Recognition of a ribosomal-protein-alanine N-acetyltransferase by a minibinder

The target is a ribosomal-protein-alanine N-acetyltransferase from Propionibacteriaceae, possibly a single domain of the enzyme.

Target sequence: MTTRPAEPADLAAITALEESGFEVKERWSERAWAEELAADNRIVLVVGDPVHAVATVQHVGEVAELNRIVVAPAARGRGVAGALLSAGIVAATELDCTELLLEVRHDNEPALRLYRGHRFTEIARRAGYYGQGVDAVIMRRELDTAELEEAS

The site lies mostly on strands, where nonpolar Val60, Val63, Leu101, Ile123 and Ile138 sit among acidic Glu65, Glu99 and Glu103 and basic Arg126 and Arg140. A 91-residue minibinder meets it with its third helix and part of its first.

Starting design: MEERERRRRERMERLAPLFEELAEAIEALEEDPSDDPEERRRNLEDLFIIAFLVYLYMNSDDPAIVRIAYALVHFLALRFIREVERRIEEQ

The predicted pose of the binder on its target:
């Protein structure tokens, strides 16, 4: 599987992917994705032809954040999320970011396992953020130019 | 010059790109204030939390606290900025 930068032409496919992956009130709109694709402080990466997975990384100064990752249900379990995450880490590191942040539900065991496998560690929680008994876990990893040499 | 003054300047400089983005979001709120009093209260509470974390980042001698505060300032400020941007989009 090959990751690539998203292009404006991917908008319709990304919008369709949102519909397959999220409930209506949690979806990003087509307009939100259009602005994401146009912004110069975003790294938007896709997998597939047609597109079946997308991730976006925002950056400011030396800090990056993985804002969203969506994998079509039919494409899950094939390492696609990991490939997108690895590509996002490389891209943020190439922009001289020194750390990458994300937020995940404490009960999302597959995502937690993925992030721990990519050296993320928990730095804070927002208790009850997703409803009764469901916390938001904020995770962080360091980014280092030496990791680019290893990945290449 | 004092080591504390140099350290403060360096820490401030690392926050400058974030503060430029945060200032733009605050200006956007001033130009189009929320009609919802609870949203206005939450915005102020978020900004106070960010300010407290900036204080910890700027003044702590503990490298772990400095590192975590720096990360959390960015995390919370970026969420604040995105929330402002999304509200404007929906109008």
């Amino acid at each position: 599987m090959t990751t690539r930068p998203a292009e404006p032409a991917d908008l319709a496919a990304i919008t369709a992917l949102e519909e397959s992956g999220f409930e209506v009130k949690e979806r990003w709109s087509e307009r939100a994705w259009a602005e994401e694709l146009a912004a110069d402080n975003r790294i938007v990466l896709v997998v597939g032809d047609p597109v079946h997975a997308v991730a976006t990384v925002q950056h400011v100064g030396e800090v990056a954040e993985l804002n969203r990752i969506v994998v079509a249900p039919a494409a899950r379990g094939r390492g696609v999320a990991g490939a997108l995450l690895s590509a996002g880490i490389v891209a943020a590191t190439e922009l001289d970011c020194t750390e990458l942040l994300l937020e995940v539900r404490h009960d999302n065991e597959p995502a937690l396992r993925l992030y721990r496998g990519h050296r993320f560690t928990e730095i804070a929680r927002r208790a009850g953020y997703y409803g009764q008994g469901v916390d938001a876990v904020i995770m962080r990893r360091e980014l280092d130019t030496a990791e680019l040499e290893e990945a290449s | 010059m004092e080591e504390r003054e140099r350290r403060r300047r360096e820490r401030m400089e690392r926050l400058a790109p974030l503060f430029e983005e945060l200032a733009e979001a605050i200006e956007a709120l001033e130009e189009d204030p929320s009609d919802d009093p609870e949203e206005r209260r939450r915005n102020l509470e978020d900004l106070f939390i960010i300010a407290f974390l900036v204080y910890l980042y700027m003044n702590s001698d503990d490298p772990a606290i400095v590192r975590i505060a720096y990360a959390l300032v960015h995390f919370l400020a970026l969420r604040f900025i995105r929330e402002v941007e999304r509200r404007i989009e929906e109008q």

All structures and binding outcomes here are computed, not measured. Each trial modifies the parent, the best design so far. Substitutions are in the binder, and the residues they touch belong to the target.

Trial 1 combines E21D, R67H and R79Y. Glu21 grazes Asn41 and Val60, Arg67 lies against Arg140, and Arg79 forms salt bridges with Glu65 and Glu103. The predicted effect on binding is strongly negative. The variant cannot be placed on the target with confidence, so any role for the lost salt bridges is conjecture.

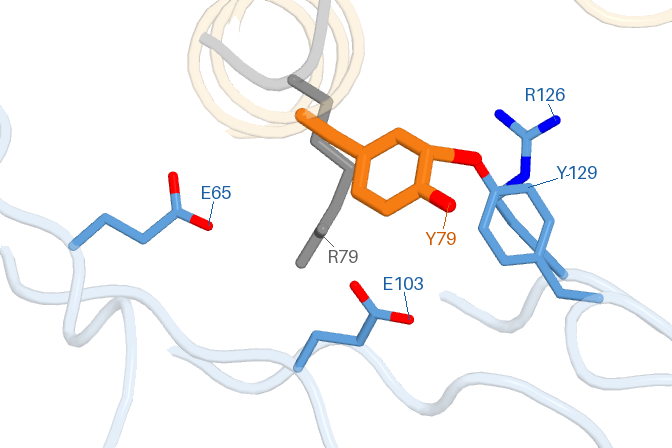
R79Y near target Glu65, Glu103 and Arg126, with the old side chain gray, the new orange and target residues blue. Here and below, any dashes link polar atoms that lie close in one sampled model; the discussion ignores those that don't recur across predictions.

Trial 2 makes R67A, Y70K and R82N. Arg67 touches Arg140, Tyr70 rests on Val63 and Glu99, and Arg82 engages Gln58, Glu65 and Asn67. In silico, affinity declines relative to the parent. Ala67 loses contact, Lys70 pairs with Glu62 and Glu99, and Asn82 hydrogen-bonds to Gln58. The new charge pairs may not repay the lost packing.

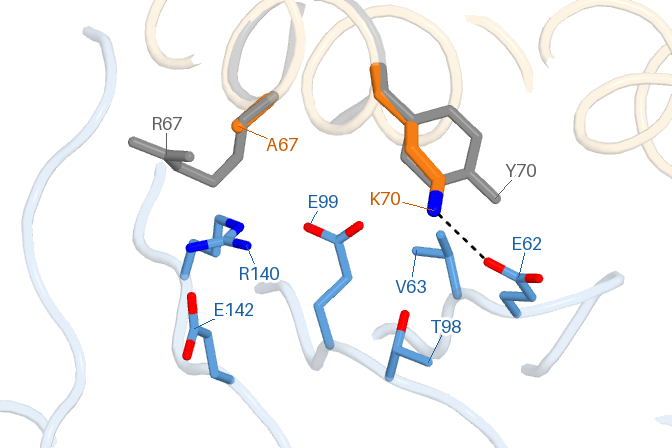
Y70K and R67A near target Glu62, Val63, Glu99 and Arg140.

Trial 3 pairs L18E with E89D. Leu18 brushes Val60, while Glu89 lies against Glu35 and makes a backbone hydrogen bond with Arg31. The modeled interaction is severely undermined. Glu18 puts a charge beside nonpolar Val60, and Asp89 loses the bond and packing while staying near acidic Glu35. Either could be costly.

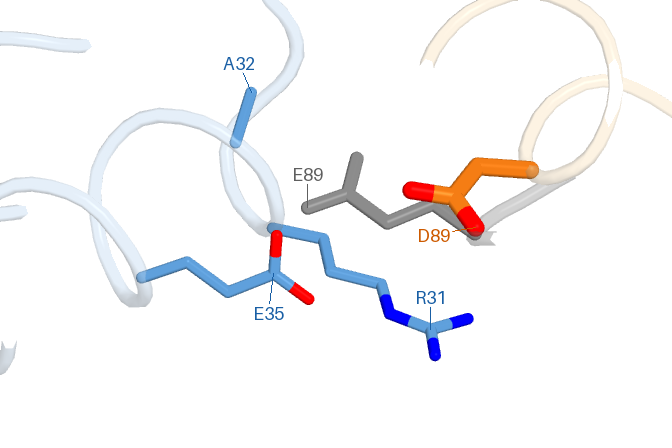
E89D near target Arg31 and Glu35.

Trial 4 introduces H74I and R79S, where His74 rests on Val63 and Arg79 bridges Glu65 and Glu103. The pair is predicted to be highly unfavorable for binding. Ile74 covers Val60 and Val63, but Ser79 only hydrogen-bonds to Arg126, probably leaving the glutamates short of a countercharge.

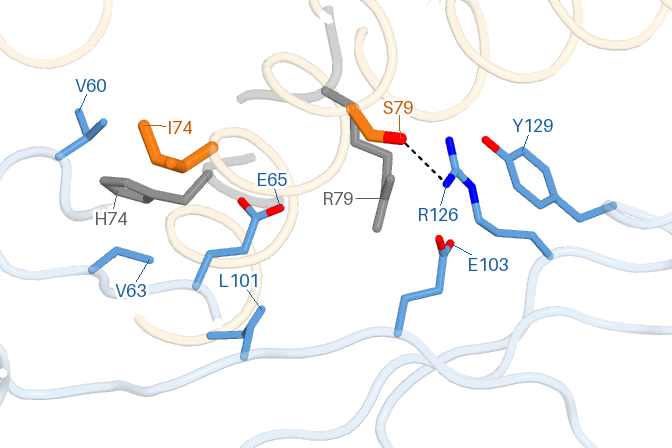
R79S and H74I near target Val60, Val63, Glu65, Glu103 and Arg126.

Trial 5 makes I68L and L78N. Ile68 grazes Ile123, and Leu78 sits on Val60. Computed binding deteriorates sharply. Leu68 remains peripheral, and Asn78 only skims Gln58, Val60 and Glu65. A short amide is likely a poor cover for valine.

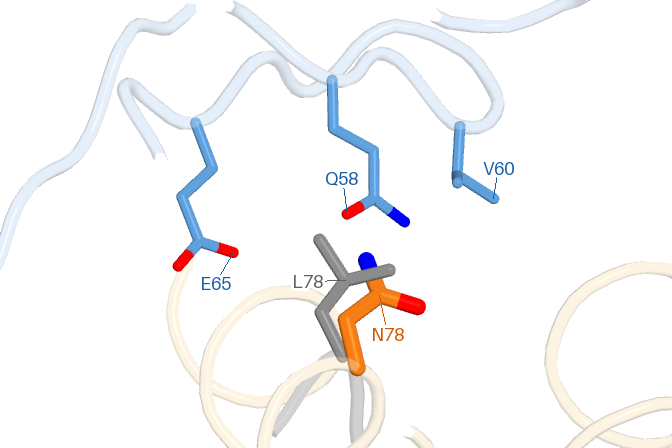
L78N near target Gln58, Val60 and Glu65.

Trial 6 combines F75H and R79K. Phe75 lies against Glu65, Glu103 and Ile138, and Arg79 pairs with both glutamates near Arg126. The predicted outcome is a gain, and this variant becomes the parent. His75 keeps the packing and hydrogen-bonds to both glutamates, which a phenyl ring cannot do. Lys79 retains the Glu103 salt bridge and reaches Tyr129. Both plausibly suit this acidic patch, though their contributions cannot be separated.

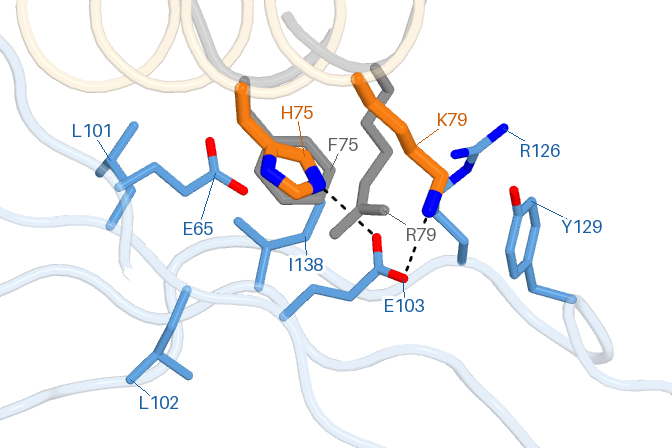
F75H and R79K near target Glu65, Glu103, Tyr129 and Ile138.

Trial 7 introduces L18D and R67P, replacing side chains that brush Val60 and lie against Arg140, respectively. The modeled effect is strongly negative. Asp18 again sets an acid by Val60, while Pro67 hardly reaches Arg140 and may strain the helix.

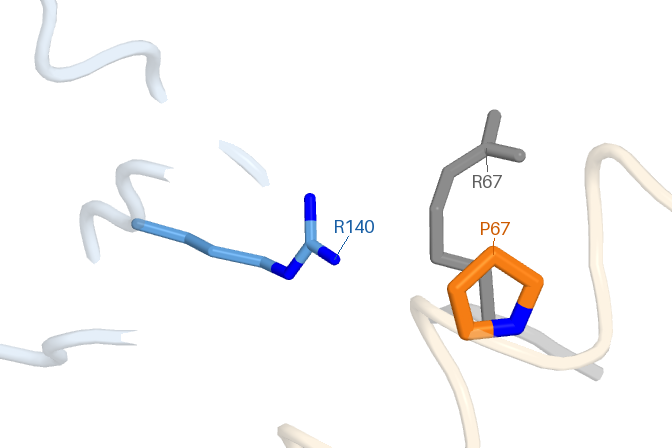
R67P near target Arg140.

Trial 8 makes Y70N and H75K. Tyr70 covers Val63 and Glu99, and His75 bonds to Glu65 and Glu103. Predicted affinity falls far below the parent's. Asn70 hydrogen-bonds to Glu99 but leaves Val63, and Lys75 forms salt bridges with Glu65 and Glu103. Charge pairing evidently does not guarantee a gain, perhaps because burying lysine is costly.

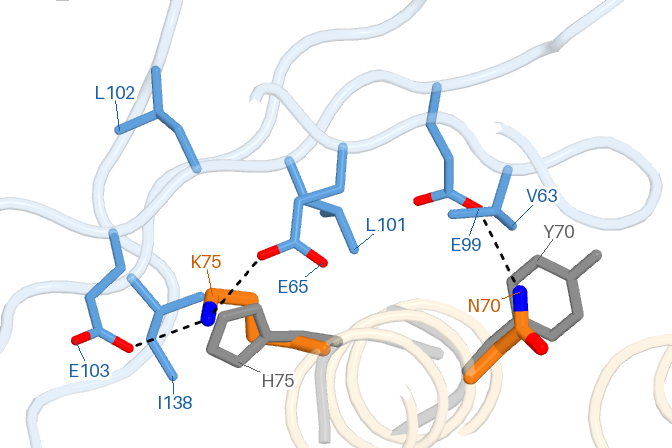
H75K and Y70N near target Val63, Glu65, Glu99 and Glu103.

Trial 9 pairs Y70W with A71T, where Tyr70 touches Val63 and Glu99 and Ala71 meets Leu101. The computed interaction is badly weakened. Trp70 contacts Glu62, Val63 and Glu99, and Thr71 adds Ile123, but binder Arg67 and Leu72 lose Arg140 and Ile123, respectively. The extra bulk may shift the helix.

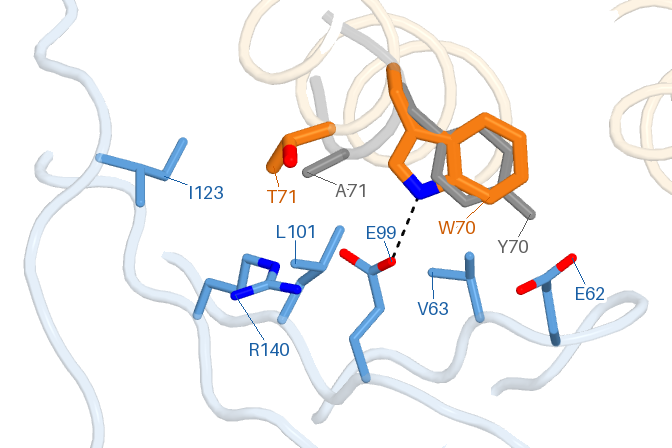
Y70W and A71T near target Val63, Glu99, Leu101 and Ile123.

Trial 10 combines A71I and I88W. Ala71 meets Leu101, whereas Ile88 has no lasting contact. The pair is predicted to be very unfavorable. Trp88 stays off the target, while Ile71 spreads onto Ile123 and Arg140 as its neighbors lose contacts, again suggesting crowding.

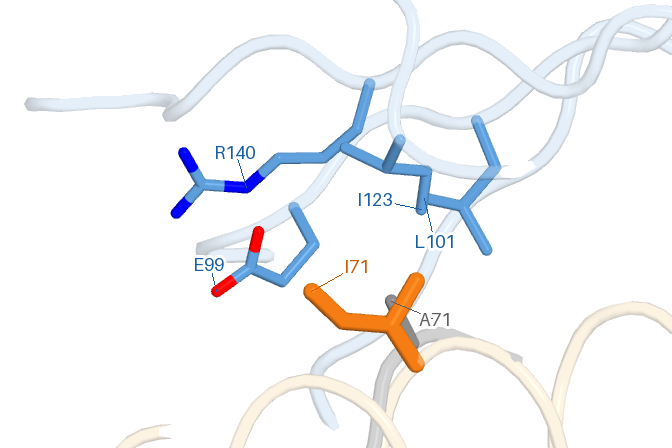
A71I near target Leu101, Ile123 and Arg140.

Trial 11 makes R14Q, E21N and R82Q. In this parent, Arg14 pairs with Glu62, Glu21 touches Asn41 and Val60, and Arg82 rests on Asn67. Modeled binding deteriorates greatly. Gln82 hydrogen-bonds to Gln58 and Asn67, but Gln14 and Asn21 both disengage, which may loosen the first helix's hold.

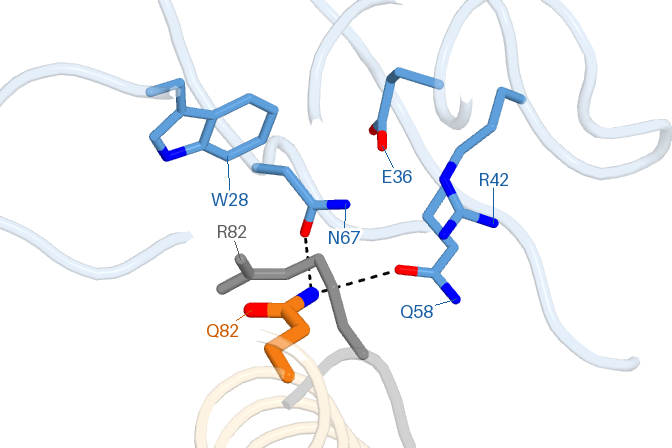
R82Q near target Gln58 and Asn67.

Trial 12 introduces P17W, A71W and H74I, at positions that touch Gly61, Leu101 and Val63, respectively. The predicted outcome is a large loss. Trp17 meets Val60 and Ile74 keeps Val63. Trp71 spans Glu99, Leu101, Ile123 and Arg140, apparently displacing binder Arg67 and Tyr70 from some of those partners.

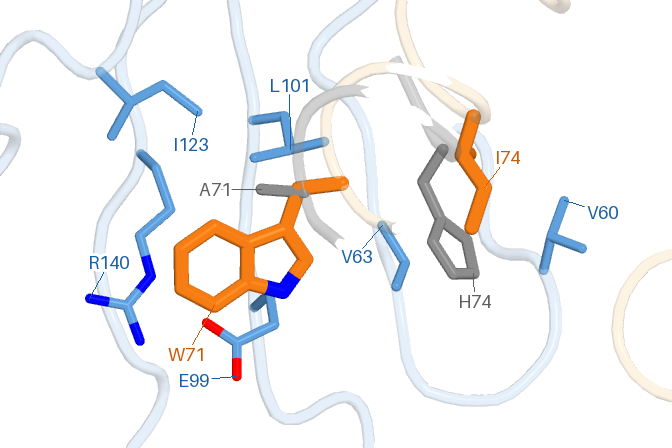
A71W and H74I near target Val63, Glu99, Leu101, Ile123 and Arg140.

Trial 13 pairs Y70W with R82E. Tyr70 lies on Val63 and Glu99, and Arg82 on Asn67. The computed effect is strongly negative. Trp70 holds only Val63, Glu82 scarcely reaches Gln58 and Asn67, and binder Lys79 loses its salt bridge. Another acid may be unwelcome near the target's glutamates.

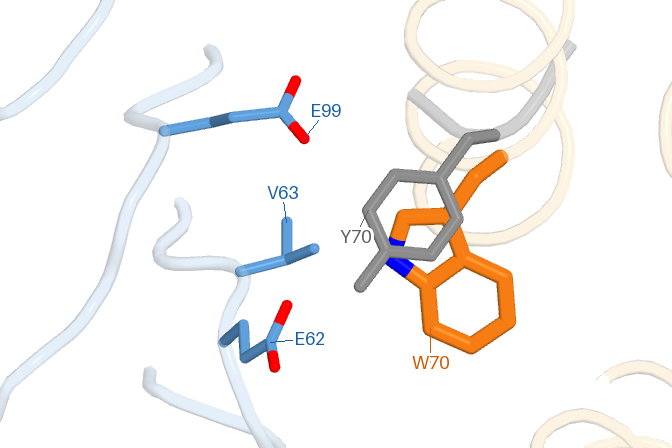
Y70W near target Val63 and Glu99.

Trial 14 makes L72F and R82D. Leu72 nestles against Ile123, Ala124 and Ile138, and Arg82 against Asn67. In silico, affinity declines. Phe72 gives up Ile123, suggesting a poorer fit, while Asp82 pairs with Arg42 but approaches the like charge of Glu36.

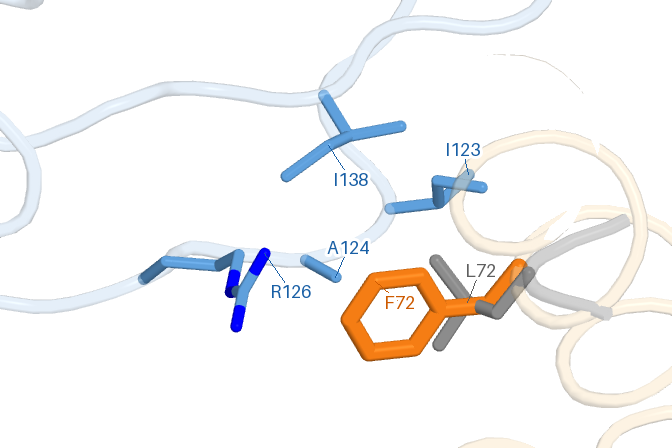
L72F near target Ile123, Ala124 and Ile138.

Trial 15 combines L76V and L78A, where Leu76 grazes Arg126 and Leu78 covers Val60. The modeled interaction is severely undermined. Val76 loses contact and Ala78 only brushes Gln58, so lost nonpolar packing is the likely cause.

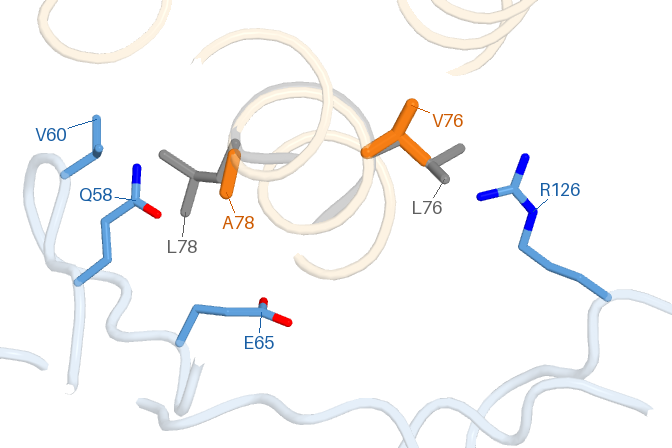
L78A and L76V near target Gln58, Val60 and Arg126.

Trial 16 introduces Y70K, L78M and E89A. Tyr70 touches Val63 and Glu99, Leu78 touches Val60, and Glu89 touches Arg31 and Glu35. The set is predicted to be about neutral, and the parent is kept. Lys70 pairs with Glu62 and Glu99, Met78 lies along Gln58, His59 and Val60, and Ala89 keeps its contacts without repelling Glu35. Gains and losses may cancel.

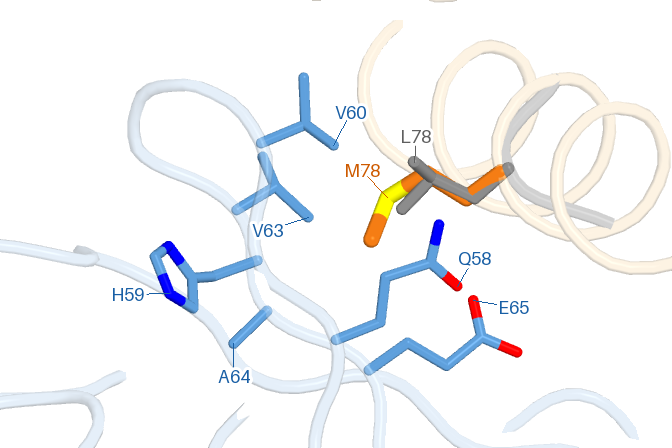
L78M near target Gln58, His59 and Val60.

Trial 17 makes I68P and H74Q. Ile68 skims Ile123, and His74 rests on Val63. Computed binding deteriorates sharply. Gln74 keeps Val63, but Pro68 loses contact, as do binder Arg67 and Ala71. Proline may distort this turn of the helix.

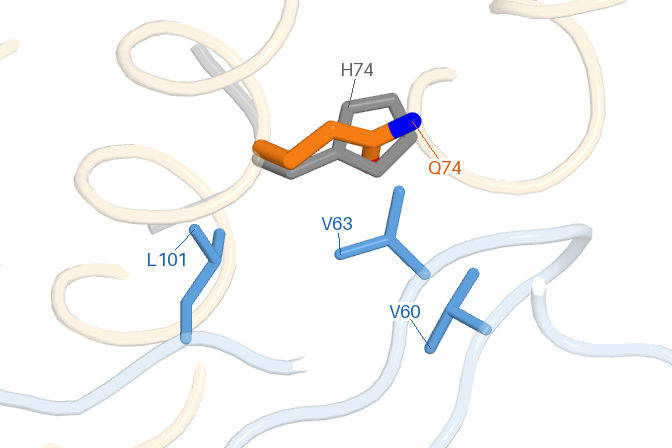
H74Q near target Val60 and Val63.

Trial 18 combines E10R, R82N and E89L. Glu10 has no stable contact, Arg82 rests on Asn67, and Glu89 lies by Arg31 and Glu35. The predicted outcome is a gain, and all three are carried forward. Arg10 stays off the target, Asn82 hydrogen-bonds to Arg42 and Gln58, and Leu89 packs against Arg31 and Glu35 with the backbone bond intact. Neutral side chains plausibly suit these mixed charges, but none can be credited alone, and Asn82 also featured in the loss in trial 2.

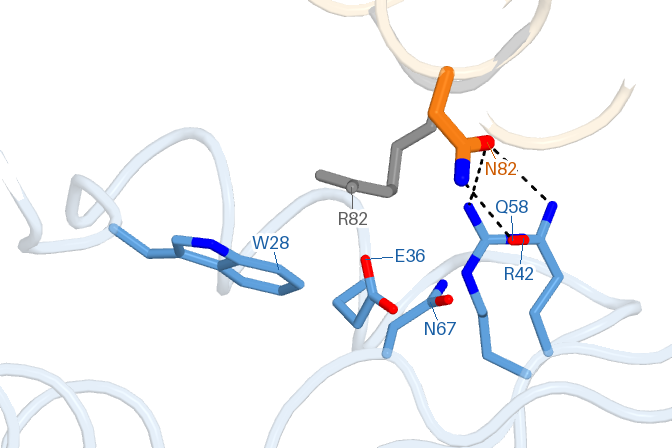
R82N near target Arg42, Gln58 and Asn67.

This variant is the best overall, carrying E10R, F75H, R79K, R82N and E89L. It is predicted to bind better than the starting design, with a confidently modeled interface.

Final design: MEERERRRRRRMERLAPLFEELAEAIEALEEDPSDDPEERRRNLEDLFIIAFLVYLYMNSDDPAIVRIAYALVHHLALKFINEVERRILEQ

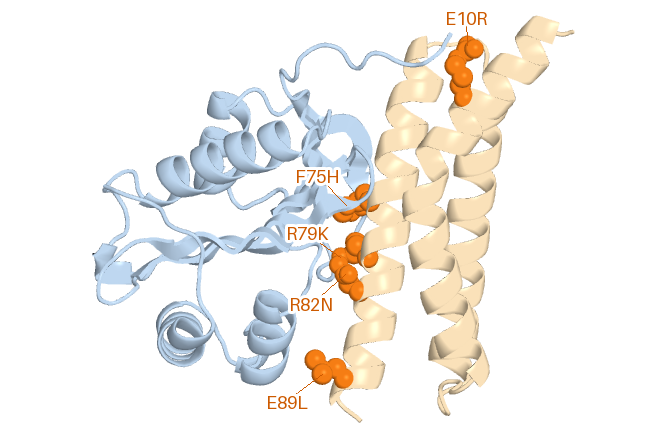
The final complex, with the target pale blue, the binder pale orange and the changed side chains as orange spheres.

Because substitutions came in groups, preferences at single positions are inferences. The predictions favor a closely fitted third helix on the binder: Tyr70 and His74 over target Val63, a small Ala71 against Leu101, Leu72 against Ile123 and Ile138, and leucine or perhaps methionine at 78 over Val60. The target's Glu65 and Glu103 are best met by hydrogen-bonding His75 together with positive Lys79. Toward the helix's end, the models favor a neutral amide at 82 for target Arg42 and Gln58, and an uncharged residue at 89 beside Glu35. On the first helix, they favor keeping Arg14 for target Glu62, and Leu18 and Glu21 for Val60. They disfavor bulk at binder position 71, tryptophan at 70, proline at 67 or 68, short side chains at 78, loss of the charge at 79, and acids at 18 or 82.